# Tuning a minibinder against dynein light chain

A histidine sits on a β-strand of dynein light chain, offering a binder both a flat ring to lean against and the chance of a hydrogen bond. A run of valines follows it, and alongside lies a helix that mixes small alanines with long, charged side chains.

The target sequence: MADEKSTPTQATIKSADMADEMQKVAIQTAIDALEKHEIEKDIAAYIKRDFDKRYGPTWHVVVGKSFGSFCTHESGHFVYFYLGSIAILLFKAG

The starting design, a 94-residue minibinder: GPKLKVKVKIGTKLYAFLTDKDGKKREVIVKVDFDDGIRVVVSIDGKTVIKPEDLDEDDDEVKVDKRVTIDGKRFRVRVERENDEEVEVEVEVQ

Computed backbone of the complex, before any changes:
């Protein structure tokens, strides 16, 4: 019988332009999302909804597995990190 | 409006939630696979904007640039092959 659920708790920040406290919230929010959802689509929606409520609109979230480098722009309000093998980009535009 | 720009490797699925200027959440899904060449699918709110055929039809189609209107909002979607393993995908809410 295979164990189907294992929530990673080790985050690796790849790039950030974000206050340290907000980065901690982003990581914890992602952990919470992974505990509730297995599909990247639902994980992304959870994180976006949480950040829009906490910090106001307008946040954008990208979630994927095993993808390479990328670039985007948002001064002071972006973080790109791995949680296990899942990559998460969270940024505010506008 | 917001502009998402990412580099994506073969075998990647990305899920992004962008918010347009009207506050409406837009679901963007990017899938990059290999099936007799690099295959890219981009959809916005469940509507396919970039089809696998769009990159595969012509040697001159190293990049694709499309403008679509979904629910009265214009989007510009660009896909550019970076190399044999990666594409760059850009989605802009206009």
């Amino acid at each position: 019988m295979a164990d189907e659920k294992s929530t990673p708790t080790q985050a690796t920040i790849k790039s950030a332009d974000m206050a340290d406290e907000m980065q901690k919230v982003a990581i914890q929010t992602a952990i919470d999302a992974l505990e509730k959802h297995e599909i990247e689509k639902d994980i992304a929606a959870y994180i976006k909804r949480d950040f829009d409520k906490r910090y106001g609109p307008t946040w954008h979230v990208v979630v994927g597995k095993s993808f390479g480098s990328f670039c985007t722009h948002e001064s002071g309000h972006f973080v790109y990190f791995y949680l296990g093998s899942i990559a998460i980009l969270l940024f505010k535009a506008g | 409006g917001p502009k998402l720009k990412v580099k994506v490797k073969i075998g990647t699925k990305l899920y992004a939630f962008l918010t347009d200027k009207d506050g409406k959440k837009r679901e963007v899904i990017v899938k990059v696979d290999f099936d007799d060449g690099i295959r890219v699918v981009v959809s916005i709110d469940g509507k396919t904007v970039i089809k696998p055929e769009d990159l595969d039809e012509d040697d001159d189609e190293v990049k694709v640039d499309k403008r679509v209107t979904i629910d009265g909002k214009r989007f510009r979607v660009r896909v550019e092959r970076e190399n044999d393993e990666e594409v760059e995908v850009e989605v802009e809410v206009q």

That histidine is the target's H60. The binder's second strand lies along the strand that carries it, with backbone hydrogen bonds from binder Y15 to target V63 and from binder F17 to target V61. The side chains of Y15 and F17 face the target's helix, while the binder's first and third strands add contacts on either side.

Every structure and every verdict on binding here comes from computation, not from experiment. Each variant is made from the running best and compared with it, beginning with the starting design.

1. Does V28→I move predicted binding up, down or not at all? Prediction: essentially flat. Binder position 28 is on the third strand, and neither valine nor the slightly larger isoleucine keeps up any contact with the target. The extra carbon apparently has nothing to offer the interface, so V28 stays.

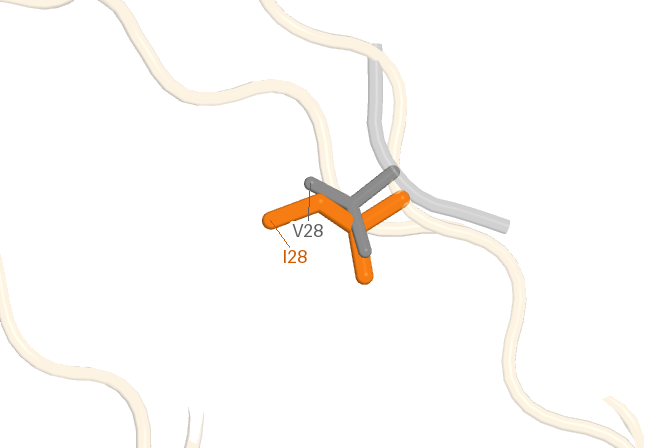
V28→I, with the old side chain gray and the new one orange; target residues, blue in the close-ups, are too distant to appear here. In every panel, a dashed line is a polar contact in that particular model; the text follows the consensus of the predictions, so the two can differ.

2. Is modelled binding better after Y15→R, or not? Prediction: no, it's worse. The binder's tyrosine rests against E40 and K41 on the target's helix, whereas the arginine variant has no reliable placement on the target. Arginine could in principle pair with E40, but it also brings positive charge near K41 and gives up a rigid ring, either of which might hurt. Y15 stays.

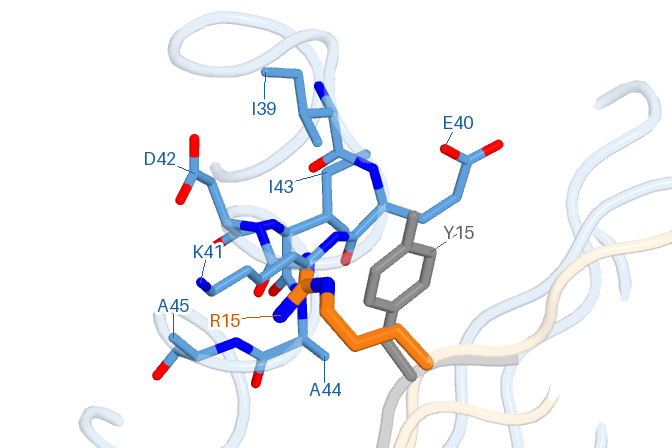
Y15→R laid onto the earlier design's pose, with target residues including E40, K41 and A44.

3. Is P2→S + F17→V expected to compromise recognition of the target? Prediction: yes, recognition suffers. In the running best, P2 on the binder's first strand leans on target H60, and F17 covers target K41, A44 and A45. How the variant would dock is uncertain. Both replacements remove nonpolar surface, but this pairing cannot tell us how to divide the blame. Neither is kept.

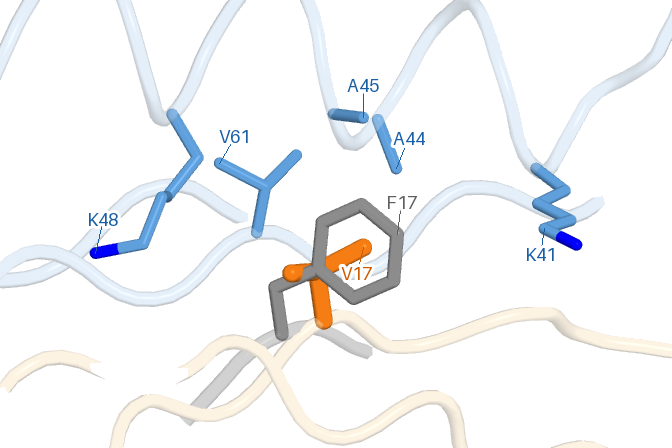
The F17→V replacement, with target K41, A44, A45, K48 and V61.

4. Is the Y15→L variant computed to be a weaker or stronger partner? Prediction: weaker, it appears. Leucine is hydrophobic and uncharged, yet the tyrosine's fit against target E40 and K41 gives way to a poorly defined complex. Unwanted charge therefore cannot be the only hazard here, and losing the flat ring is a plausible common cause. The running best is unchanged.

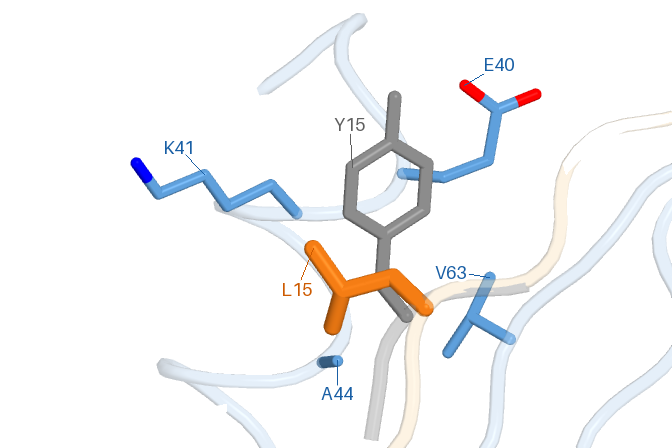
Y15→L laid onto the earlier design's pose, beside target E40, K41, A44 and V63.

5. Up, down or flat: what does Y15→V do to predicted binding? Prediction: down. Again no dependable bound arrangement emerges. Valine usually suits a β-strand, but it is probably too short to cover the stems of target E40 and K41 as tyrosine does. The replacement is dropped.

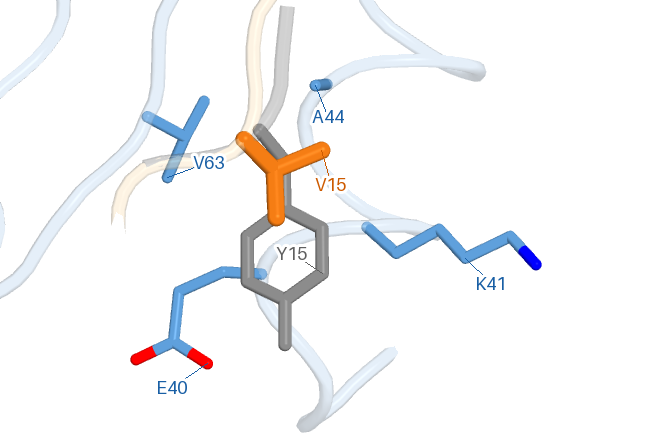
Y15→V overlaid on the earlier design's pose, with target E40, K41, A44 and V63.

6. Is computed binding better after T12→S + Y15→F? Prediction: better, yes. On the binder's second strand, T12 touches target F67, while S12 instead meets target S66 and hydrogen-bonds to its backbone. F15 keeps the tyrosine's contacts with target E40 and K41 and the backbone bond to V63, and it also reaches A44. A ring without a hydroxyl may settle more closely against that alanine, but the new hydrogen bond could matter too, so neither replacement can claim the credit alone. Both enter the running best.

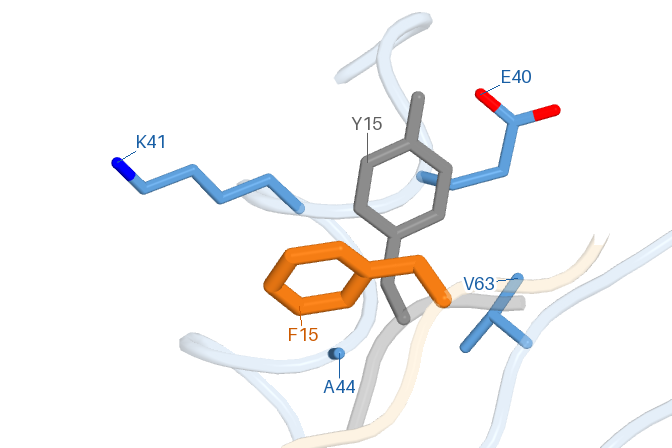
The Y15→F replacement, with target E40, K41, A44 and V63.

7. Does F15→L compromise modelled recognition of the target? Prediction: yes, severely. The binder's phenylalanine spans target E40, K41 and A44, and with leucine the binder can no longer be placed with any certainty. Every non-aromatic residue tried at this position loses ground, which suggests that this patch of helix needs a broad, flat face more than hydrophobicity alone. F15 stays.

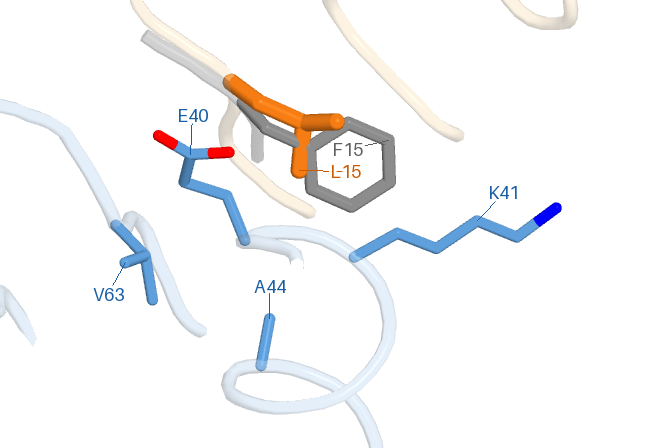
F15→L laid onto the earlier design's pose, next to target E40, K41, A44 and V63.

8. Should we expect the F17→E variant to be a weaker or stronger partner? Prediction: far weaker. Binder F17 lies across target K41, A44 and A45, and the glutamate variant yields no trustworthy complex. The nearby lysines might seem to invite an acid, but the alanines between them offer only methyl groups. Pulling a charge out of water to sit there is probably costly. F17 is retained.

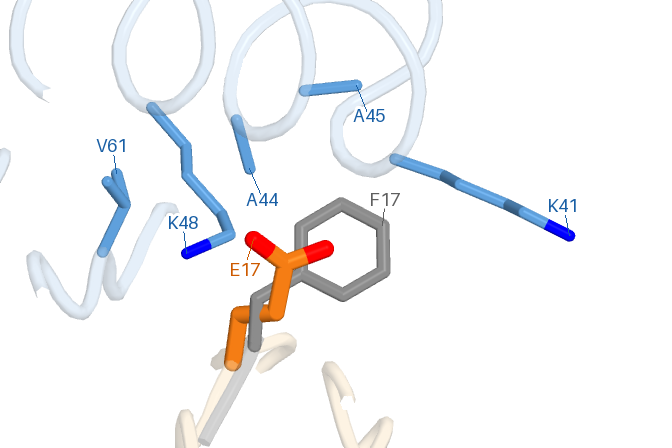
F17→E overlaid on the earlier design's pose, with target K41, A44, A45, K48 and V61.

9. Does P2→G send predicted binding up or down, or leave it flat? Prediction: down. The binder's proline ring rests on target H60, while the glycine variant's position on the target is unresolved. Glycine has no side chain to offer the histidine and also loosens the backbone, and either loss could be responsible. P2 stays.

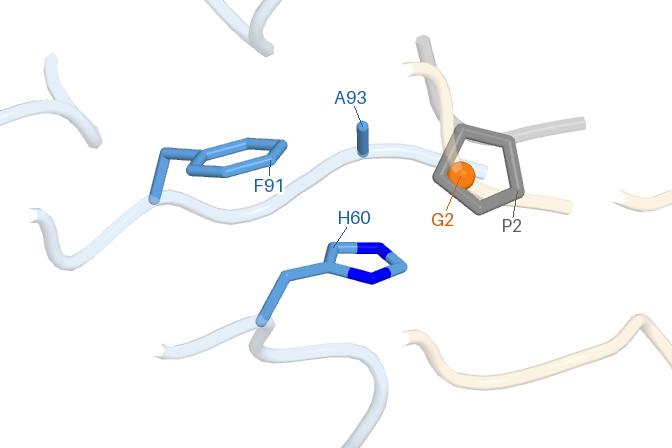
P2→G, with target H60, F91 and A93.

10. Is modelled binding better after K25→E, or not? Prediction: yes, it's better. K25, on the binder's third strand, lies against target K48, and in the starting design it is also close to target R49, another positive charge. Glutamate preserves the K48 contact and forms a salt bridge with R49. The gain could come from relieving repulsion, and a charge reversal alone cannot show whether the bridge adds anything. E25 joins the running best.

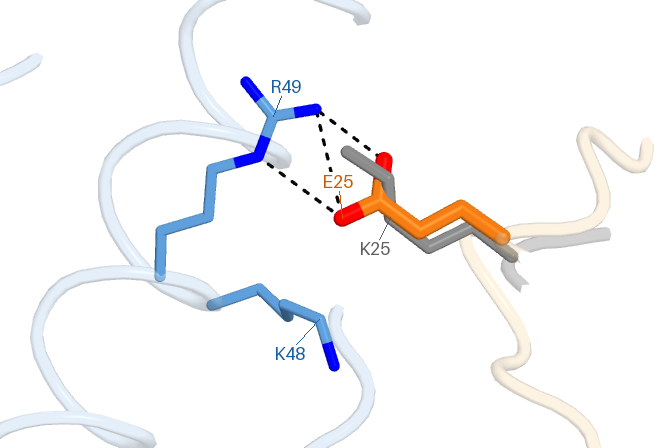
K25→E, with target K48 and R49.

11. Is K3→T expected to compromise recognition? Prediction: no, recognition is about the same. K3, on the binder's first strand, only grazes target T72, and threonine merely brushes C71 and T72. Such a peripheral position seems to have little to gain or lose from this swap. K3 stays.

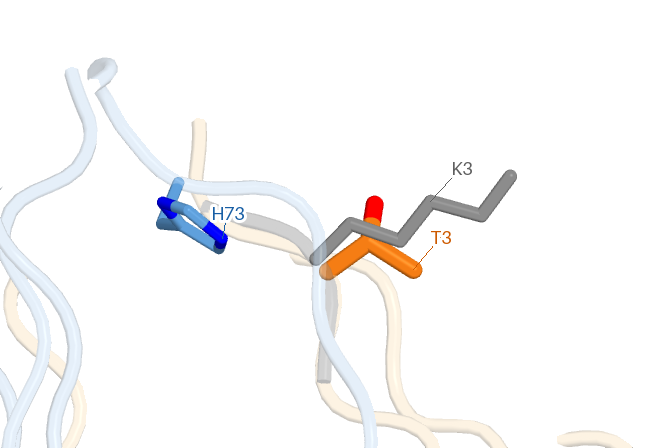
K3→T, with target H73.

12. Is the E25→D variant computed to be a weaker or stronger partner? Prediction: apparently neither. The binder's glutamate touches target K48 and pairs with R49, while the shorter aspartate forms its salt bridge with K48. This basic patch seems to accept either acid, with no need for one particular pairing. The running best keeps E25.

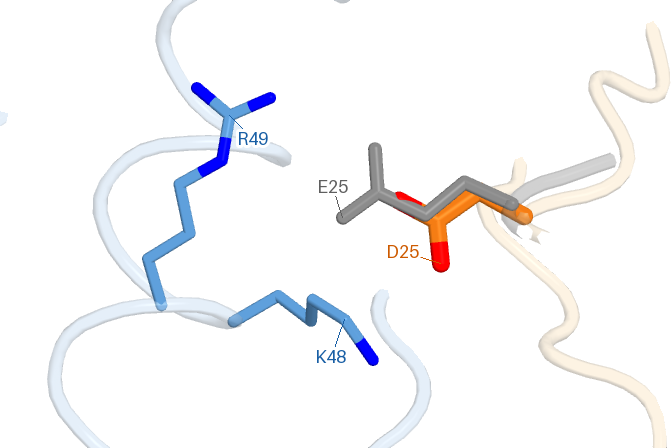
E25→D, beside target K48 and R49.

13. Up, down or flat: how does F17→L affect predicted binding? Prediction: up, by a wide margin. In the current running best, the ring of binder F17 rests only on target A45, a narrower footprint than it has in earlier designs. Leucine nestles against A44, A45 and K48 while preserving the backbone bond to target V61. Its branched, more flexible side chain probably fits over the alanines better than a rigid ring, and it remains nonpolar. The same swap fares very badly at position 15, a reminder that shape has to be matched locally. L17 is carried forward.

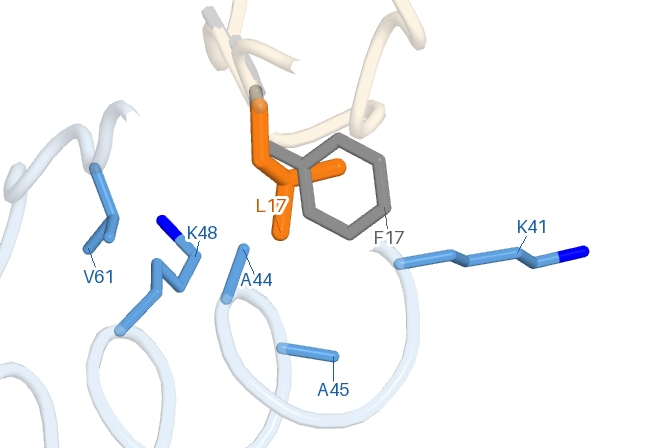
F17→L, with target K41, A44, A45, K48 and V61.

14. Is computed binding better after T19→E? Prediction: not better, roughly unchanged. T19, on the binder's second strand, hydrogen-bonds to target K48, touches T58 and makes a backbone hydrogen bond with H60. Glutamate keeps the T58 and H60 contacts and forms a salt bridge with K48, but it also comes close to the target's negatively charged D52. Attraction and repulsion may cancel. T19 stays.

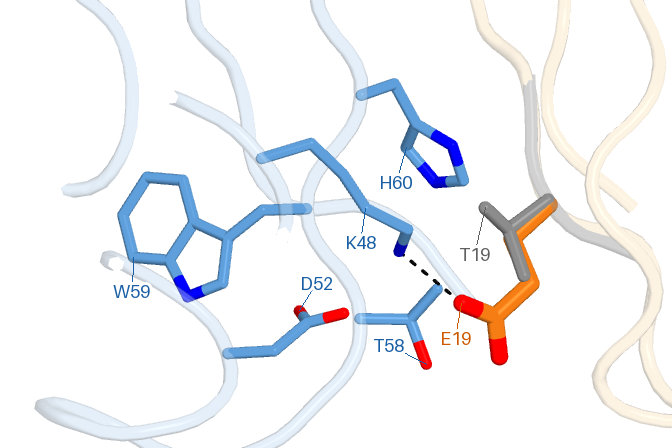
T19→E, with target K48, D52, T58, W59 and H60.

15. Does P2→S, on its own, compromise modelled recognition? Prediction: yes, it does. Where the binder's proline sits against target H60, serine hardly reaches it. Together with the glycine variant, this suggests that proline's rigid, nonpolar ring is useful here. It also means the loss in variant 3 cannot simply be pinned on F17→V, which is never tried alone. P2 is retained.

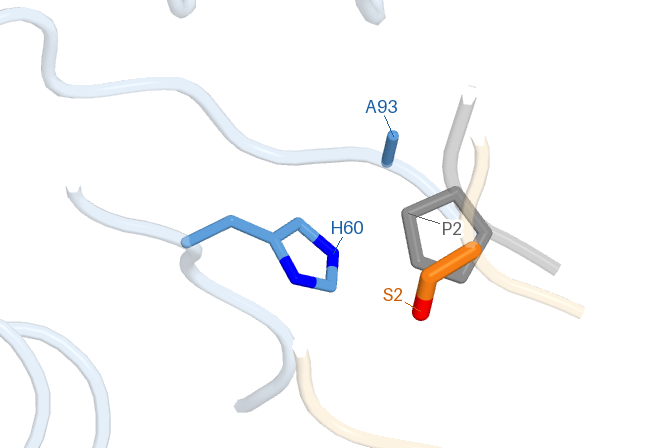
P2→S, with target H60 and A93.

16. Should we expect the E25→N variant to be a weaker or stronger partner? Prediction: neither, it seems. Neutral asparagine gives up the salt bridge with target R49 and only skims K48, at no clear cost. Since glutamate, aspartate and asparagine fare alike, the gain from K25→E probably owes more to removing the lysine than to making a bridge. E25 stays.

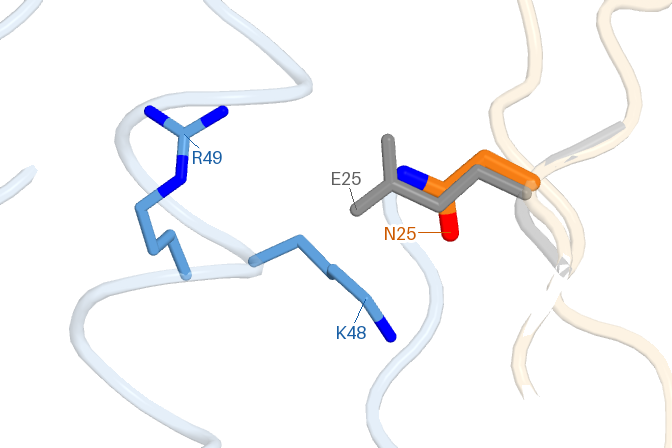
E25→N, next to target K48 and R49.

The overall best design carries T12→S + Y15→F + F17→L + K25→E. It is predicted to bind far better than the starting design, and its interface is modelled with confidence.

Its sequence: GPKLKVKVKIGSKLFALLTDKDGKEREVIVKVDFDDGIRVVVSIDGKTVIKPEDLDEDDDEVKVDKRVTIDGKRFRVRVERENDEEVEVEVEVQ

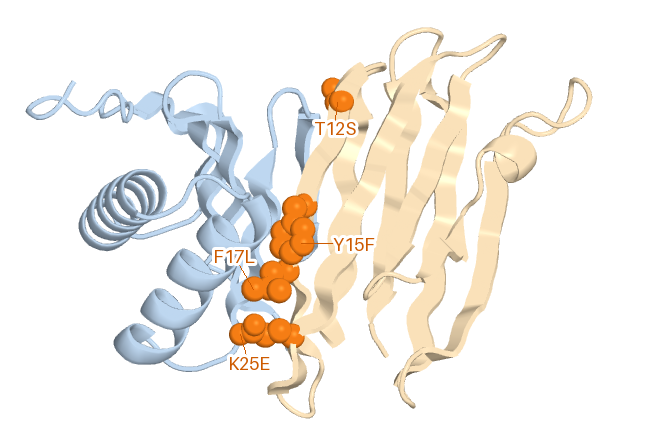
The whole final complex, with the target pale blue, the binder pale orange and the side chains that differ from the start shown as orange spheres.

So what does this target want from a binder? The predictions favor a strand that pairs with the target's backbone at V61 and V63 and presents differently shaped nonpolar side chains to the helix. Binder position 15 does best with an aromatic ring against target E40, K41 and A44, and position 17 with leucine against A44, A45 and K48. Proline is preferred at binder position 2, beside target H60. Binder L4, L14, A16 and L18 cover the target's H60, V62 and F67, and binder E27 pairs with target K41, though no variant tests these positions.

The polar rim looks more forgiving. The predictions accept an acid or asparagine at binder position 25, and threonine or glutamate at 19. The value of binder S12 remains open, since it is never tried alone and is not among the final design's main contacts. What the predictions disfavor is lysine at 25 beside target K48 and R49, glutamate at 17 over the target's alanines, glycine or serine at 2, and giving up the aromatic ring at 15.